Biochemist: The target is an Fe-S oxidoreductase from Desulfovibrionales: MKTPRAFSCRMCGHCCQGTGGIVVSPEEQQRLCHFLELDLTAFQKQYTHLTSSKRIIKSDASGYCIFFKKDTGCSVHEAKPDVCRAWPFFRGNLLDPTSWEMAQDYCPGICPKVPHAEFVRQGLIYLKEHGLIHHQDLDANALKVSDIKSP

The starting minibinder is: LKEFLRLFYREFFRQFKRFAYYDDDEEELYNFIEEIVKEVAKENGIDESLIETLTAYLFERMKNNFFF

Computed backbone of the complex, before any changes:
Amino acid sequence: MKTPRAFSCRMCGHCCQGTGGIVVSPEEQQRLCHFLELDLTAFQKQYTHLTSSKRIIKSDASGYCIFFKKDTGCSVHEAKPDVCRAWPFFRGNLLDPTSWEMAQDYCPGICPKVPHAEFVRQGLIYLKEHGLIHHQDLDANALKVSDIKSP
Amino acid sequence: LKEFLRLFYREFFRQFKRFAYYDDDEEELYNFIEEIVKEVAKENGIDESLIETLTAYLFERMKNNFFF
Repeated sequence: MKTPRAFSCRMCGHCCQGTGGIVVSPEEQQRLCHFLELDLTAFQKQYTHLTSSKRIIKSDASGYCIFFKKDTGCSVHEAKPDVCRAWPFFRGNLLDPTSWEMAQDYCPGICPKVPHAEFVRQGLIYLKEHGLIHHQDLDANALKVSDIKSP
Repeated sequence: LKEFLRLFYREFFRQFKRFAYYDDDEEELYNFIEEIVKEVAKENGIDESLIETLTAYLFERMKNNFFF
């Protein structure tokens, strides 16, 4: 019997909202520059702003990521930042069943028929396979999951 | 309290990516959590006297679950 997928993106756009923006690391900026065929300075000026030593992707006036298009989704989907690739498998959702339950209400792509333990197991495999586990002090804390044991 | 938590988590997840690289400023995280609590409490008629208690509880919960 095949185990159902814990997550399948429905392209709903909920995760592309937020006036706080999306922090991008230098490596993620280079990936986006390559995809967009821009040099770093042009990319930073056009698509980001600097806040307190963090580089953040701009939002449009309605609070959506500047790269999100309502009918087509993320225009940089192949080069998107790690936090965008890793959703919903953030540390808090892996550690805490309550957070995972609340994430189901927010994101229709999270399968409610998959128990939390299986969500964790599939999530850790996915993060490993896609190189999304972060380890260093200035990395994304929500992706530092190497201390979480697979059930 | 269940509906309050549901609305809090919705807004938290909506803005979370800003804090994915949160590294050294618990005050910034606290203020972020406080802003959400105030907004949700206002929309749901929650007594203003409870805002500080709810903020402190949710700050510790989010810090411990997403950041440690």

Structural biologist: Every structure and binding effect discussed here is computed, not measured.

Biochemist: What does Y21I+E28I do to the binder?

Structural biologist: It is predicted to be neutral, so the parent stays. In the binder's first helix, Y21 lies against target V23, D139 and A140, while second-helix E28 only grazes target K54. Neither isoleucine keeps a lasting contact, and the contacts don't explain why that costs so little.

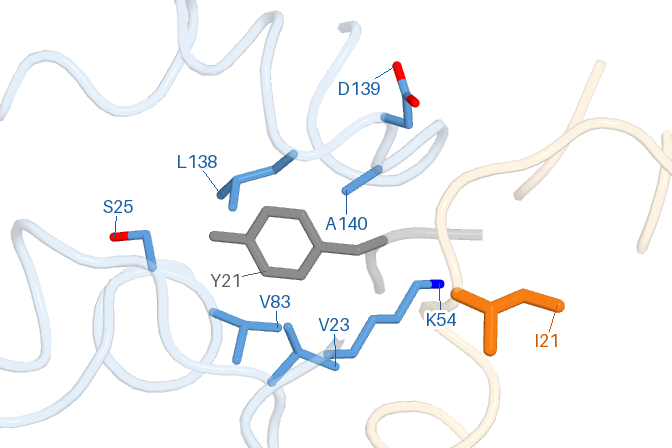
Y21I near target V23, D139 and A140, with the old side chain gray, the new one orange and target residues blue. The close-ups each come from a single predicted structure, whose polar contacts are dashed; the description keeps to bonds found in a majority of the models.

Biochemist: How about K2Y+D24H+F67G?

Structural biologist: This mutant is predicted to bind better and becomes the parent. K2 and D24 have no regular partners, whereas Y2 meets target M102 and loop residue H24 hydrogen-bonds to the backbone of target L138 and D139. Position 67 stays marginal. Removing an acid near target D139 may help, but no edit is tested alone.

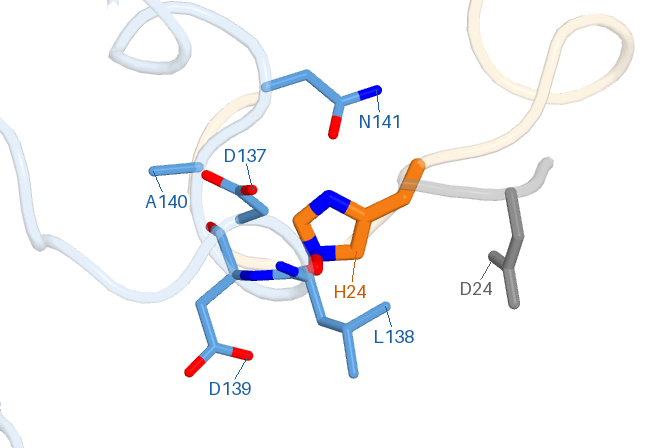
D24H near target L138 and D139, with the old binder laid onto the new pose.

Biochemist: And R6G+F16R, both in the first helix?

Structural biologist: Predicted binding is weaker, and the binder sits differently. Binder R6 gives up target M102, and the arginine replacing F16 leaves target F90 and A142, only brushing T19. A charge is probably a poor substitute for a ring on that nonpolar patch.

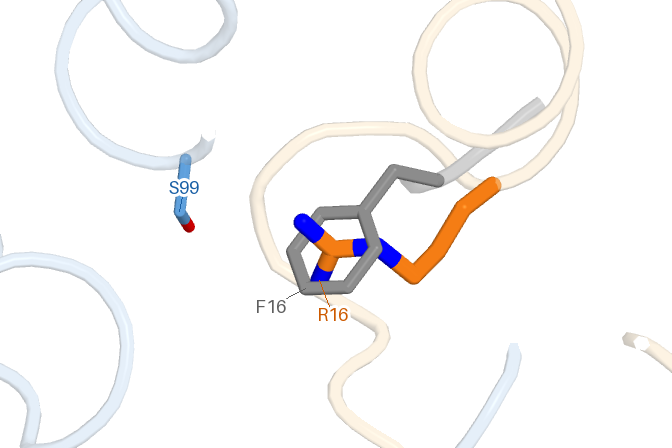
F16R with target S99, the old binder laid onto the new pose.

Biochemist: What happens with Y9R+F13L?

Structural biologist: It is predicted to destabilize the complex severely. In the parent, Y9 rests on target S99 and M102, and F13, a helical turn away, nestles among target W87, M102, A103 and Y106. The mutant has no reliable placement, suggesting that one or both rings anchor the helix.

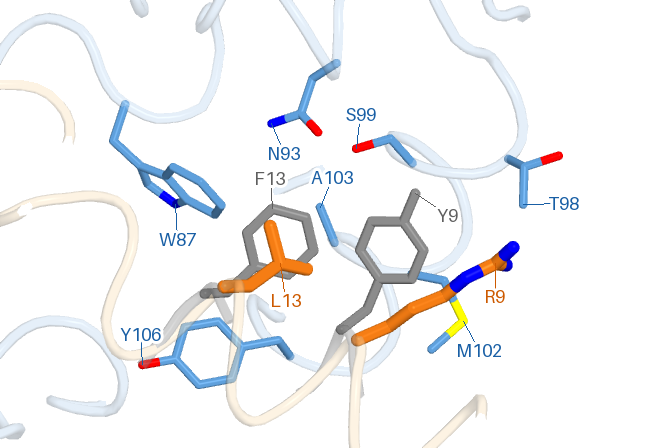
Y9R and F13L near target W87, S99, M102 and Y106.

Biochemist: What about Y21N+H24F?

Structural biologist: Predicted binding is essentially unchanged, and the parent is kept. Binder N21 preserves the contact with target V23, hydrogen-bonds to its backbone and reaches V83. F24 trades the histidine's bonds to target L138 and D139 for a backbone bond to N141. Binder K17 loses some packing, so gains and losses may cancel.

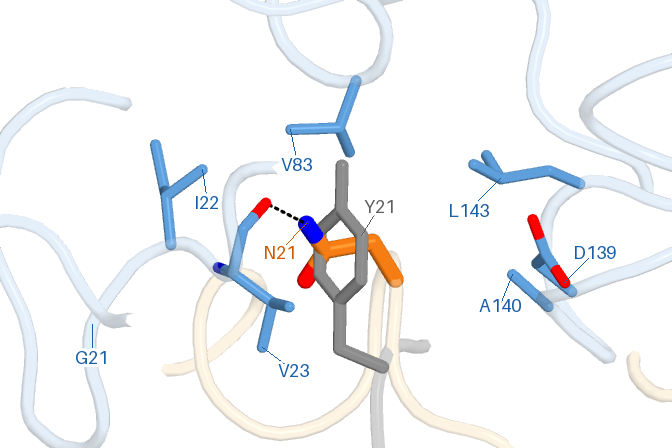
Y21N near target V23 and V83.

Biochemist: How does D23I+F66Y fare?

Structural biologist: The pair is computed to be favorable and is carried forward. Loop residue D23 has no stable contact, but I23 bonds through its backbone to target N141. In the third helix, the ring at 66 moves from target N141 to R91, G92 and A142. The binder may thus hold more of this edge, though either edit could be responsible.

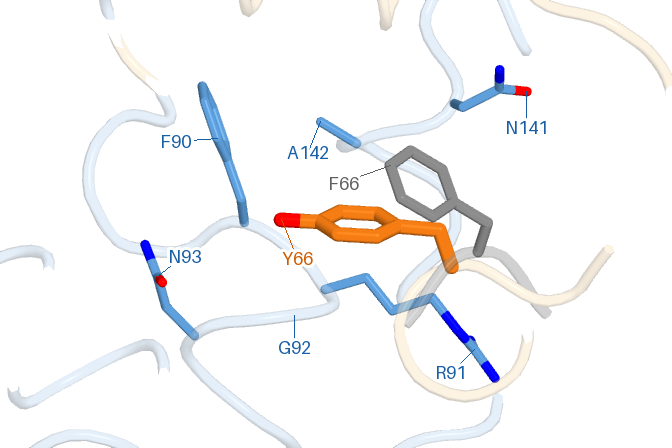
F66Y near target R91, G92, N141 and A142.

Biochemist: What is the effect of R6Q+G67W?

Structural biologist: This mutant is predicted to bind worse. The salt bridge from binder R6 to target D105 becomes a hydrogen bond. Tryptophan reaches target F90, G92 and N93, unlike glycine, but binder A20 loses its backbone bond to target N141. The bulky ring may gain its contacts at the expense of others.

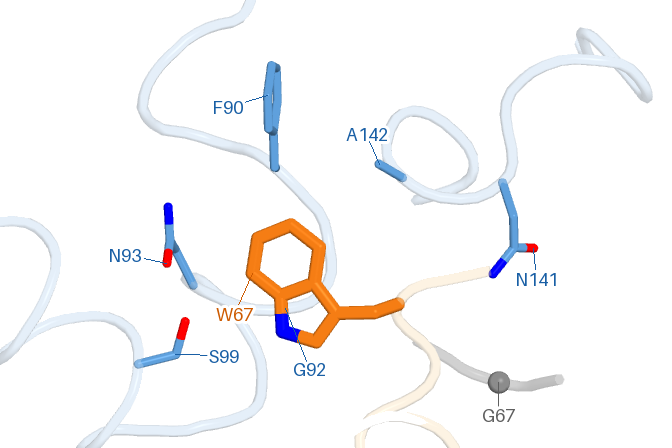
G67W near target F90, G92 and N93, with the old binder laid onto the new pose.

Biochemist: And Y2F+R6G?

Structural biologist: Together they are predicted to be neutral, leaving the parent in place. Binder F2 still touches target M102 but lacks the hydroxyl that bonds to E101, and G6 forfeits the salt bridge to target D105. Those polar links seem dispensable, which suggests that the earlier R6 mutants suffer mainly from their accompanying edits.

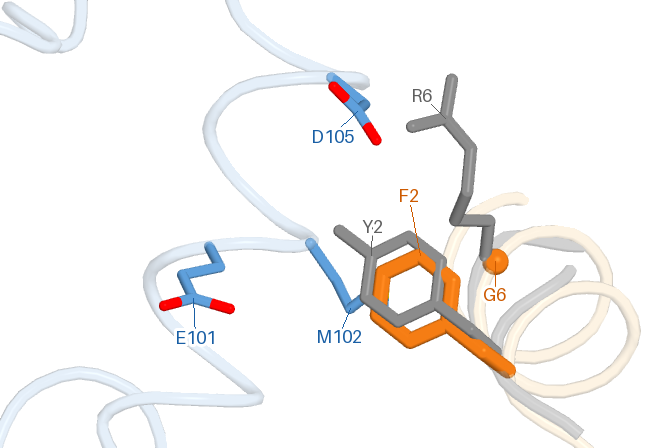
Y2F and R6G near target E101, M102 and D105.

Biochemist: What comes of Y9F+F13I?

Structural biologist: The combination is computed to be unfavorable. Binder F9 keeps the tyrosine's partners, target S99 and M102. I13 retains target A103 and Y106 but no longer reaches W87 or M102. I suspect the shorter, branched side chain underfills that site, though the missing hydroxyl at 9 could also matter.

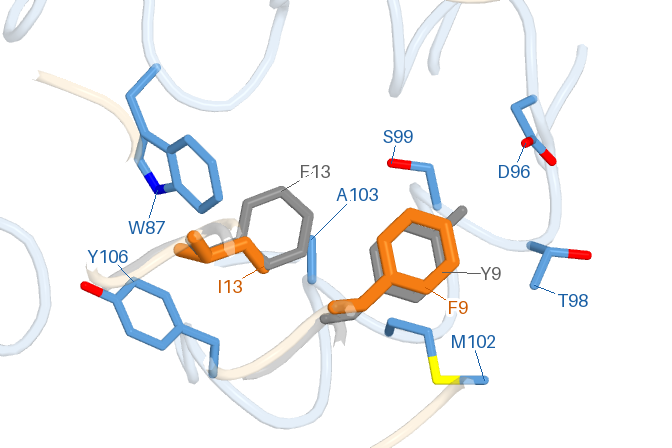
Y9F and F13I near target W87, M102, A103 and Y106.

Biochemist: What about Y9T+F13A at the same positions?

Structural biologist: Predicted binding is far weaker, with no trustworthy arrangement of the two chains. Threonine and alanine are presumably too small to cover the surface around target W87, M102 and Y106 that the parent's rings bury.

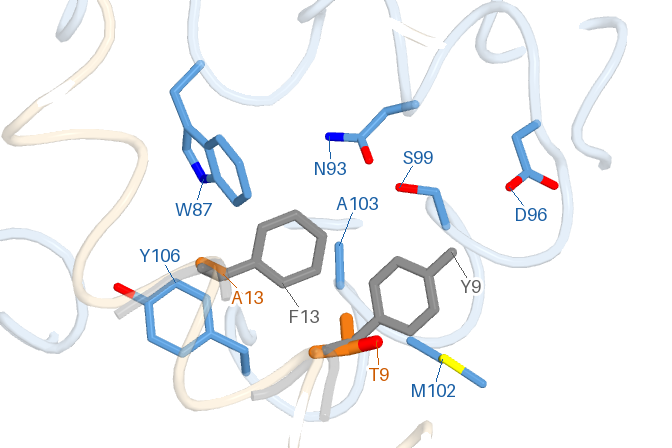
Y9T and F13A near target W87, S99, M102 and Y106.

Biochemist: How does Y2R+F16K+N65Y do?

Structural biologist: It is predicted to be deleterious. Binder R2 lets go of target E101 and M102, and K16 leaves target F90 and A142 for C15. Y65 gains target F90, N93 and S99 but drops the asparagine's hydrogen bonds to R91 and D96. A charge at 16 again looks suspect, although all three edits remove contacts.

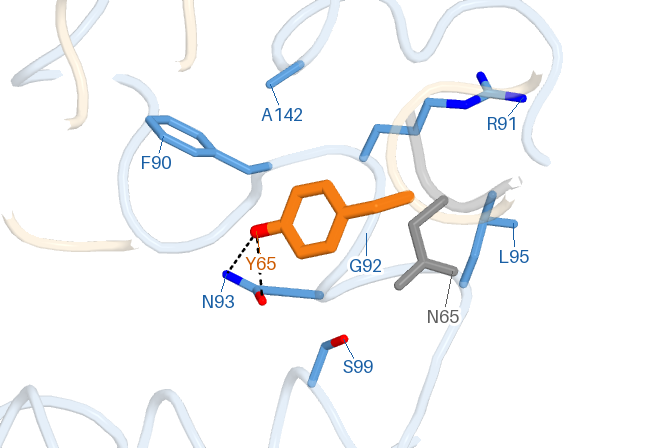
N65Y near target F90, G92, N93 and S99.

Biochemist: And F19Y+G67N?

Structural biologist: These edits are predicted to destabilize the complex. Binder F19 touches target N141, whereas Y19 finds no lasting partner. N67 adds contacts with target R91 and K144 and a backbone bond to N141, but binder A20 loses its own bond there, and K17 its bond to target C15. The new contacts apparently don't compensate.

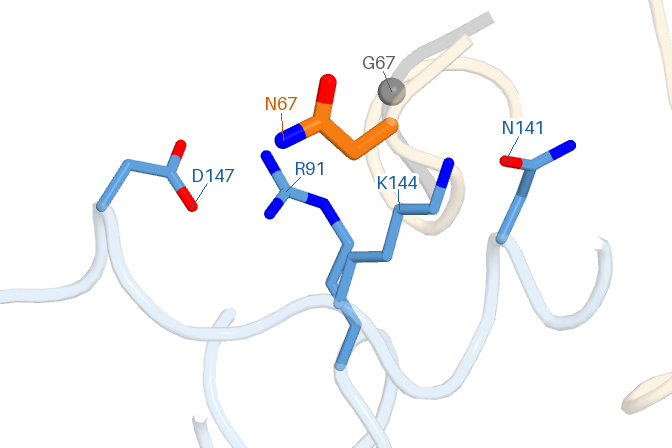
G67N near target R91, N141 and K144.

Biochemist: What does F13V+N65M+Y66E give?

Structural biologist: That mutant is predicted to bind much worse and cannot be placed with any certainty. It shrinks binder F13, removes the N65 amide that bonds to target D96, and swaps the ring lying on target R91, G92 and A142 for an acid. Weakening the first and third helices' contacts together may be too much.

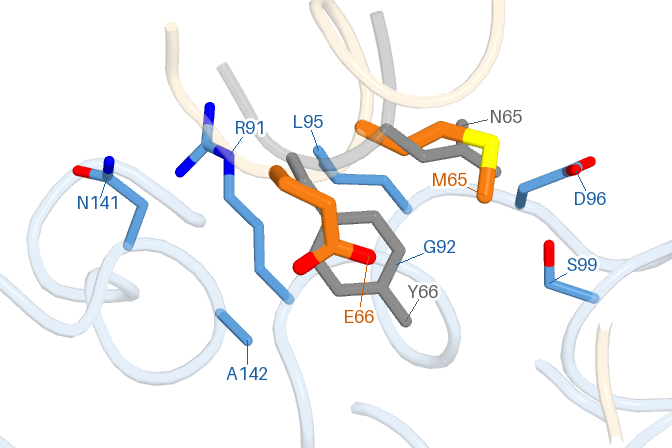
N65M and Y66E near target R91, G92, D96 and A142.

Biochemist: What about F13L+Y66F?

Structural biologist: Predicted binding is weaker. Binder L13 keeps target W87, A103 and Y106 but misses M102, while F66 slips from target R91 and G92 toward N141. Leucine can evidently occupy the site, so the larger predicted loss with Y9R+F13L probably owes something to the arginine, although the parents differ.

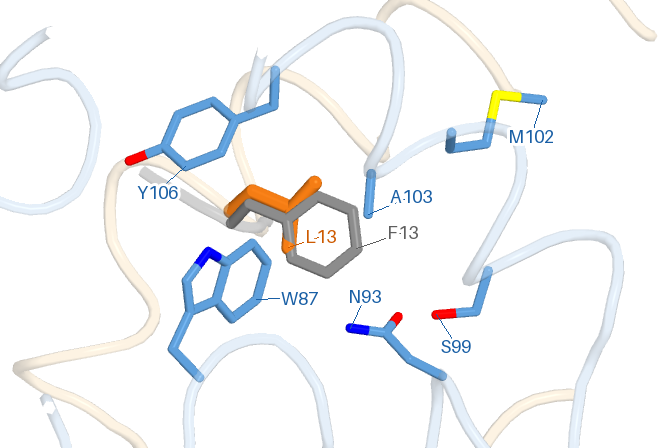
F13L near target W87, M102, A103 and Y106.

Biochemist: How does Y9I+K17E+Y21L turn out?

Structural biologist: It is computed to be strongly unfavorable, and the binder shifts. I9 loses target S99, and L21 loses the tyrosine's broad contact around target V23, V83 and A140. Binder K17 donates hydrogen bonds to the backbone of target C15 and Q17, which glutamate cannot do. Since other mutants tolerate edits at 21, the charge reversal and the lost ring at 9 are likelier causes.

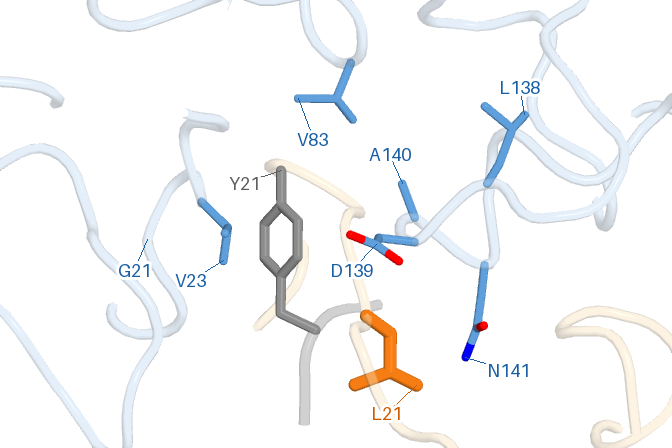
Y21L near target V23, V83, A140 and N141.

Biochemist: And F19Y+A20L?

Structural biologist: This pair is predicted to be beneficial and becomes the parent. Binder A20 offers a backbone bond to target N141, whereas leucine reaches the nonpolar side chains of target V83 and A142. Y19 leaves target N141 and only skims T19 and G20. Leucine's extra buried surface is a plausible explanation, but the edit is never tested alone.

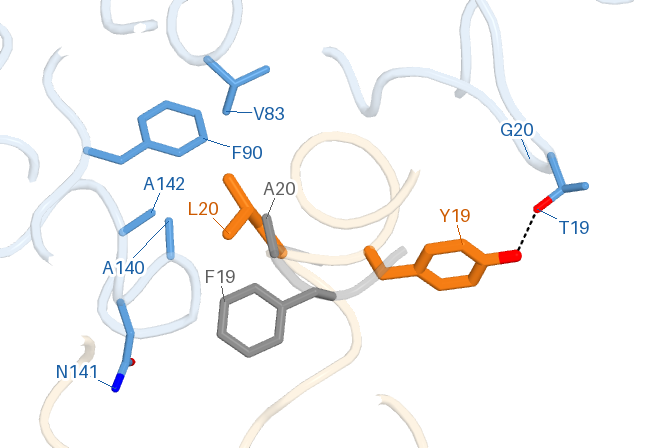
F19Y and A20L near target T19, G20, V83 and A142.

Biochemist: What happens with Y9E+R18Y+Y21W?

Structural biologist: Predicted binding is much weaker. Binder Y18 keeps the arginine's contacts along the target's glycine-rich loop and adds C16. However, E9 loses target S99, W21 gains target L143 but loses V23, K54 and D139, and binder F13 parts from target M102. An acid beside that methionine may disturb the aromatic cluster, though the other edits could contribute.

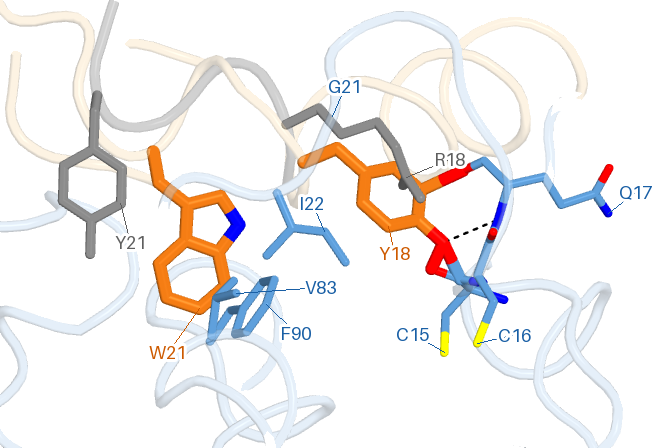
R18Y and Y21W near target C15, C16, Q17 and V83.

Biochemist: Which design is best overall?

Structural biologist: The one carrying K2Y+F19Y+A20L+D23I+D24H+F66Y+F67G. It is predicted to bind far better than the start, with a confidently modelled interface: LYEFLRLFYREFFRQFKRYLYYIHDEEELYNFIEEIVKEVAKENGIDESLIETLTAYLFERMKNNYGF

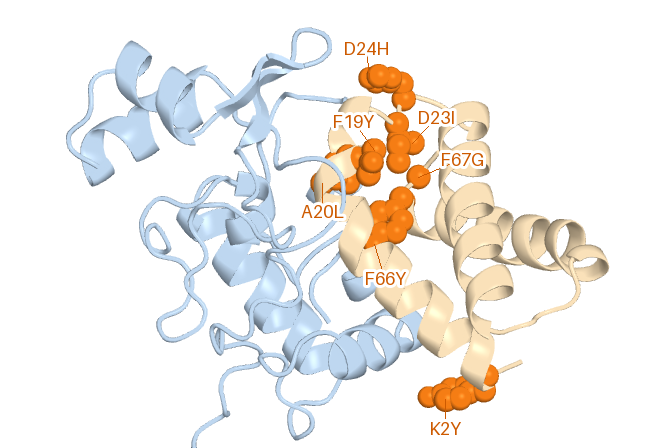
The final complex, with the target pale blue, the binder pale orange and side chains that differ from the start as orange spheres.

Biochemist: So what does this target want from a binder?

Structural biologist: The predictions favor an aromatic face on the first helix: Y9 on target S99 and M102, F13 among target W87, M102, A103 and Y106, and F16 on target F90 and A142. Alongside it, they favor hydrogen-bond donors such as K17 and R18 facing the target backbone at C15 and Q17, and a nonpolar L20 against target V83 and A142. In the third helix, the preferred designs have R61 and N65 bonding to target D96, and Y66 lying on target R91 and G92.

Binder positions 2, 6 and 21 seem more forgiving. The predictions argue against shrinking F13, putting small or charged residues at 9, charging 16, making 17 or 66 acidic, or enlarging G67. Because the edits all come in combinations, each preference is an inference.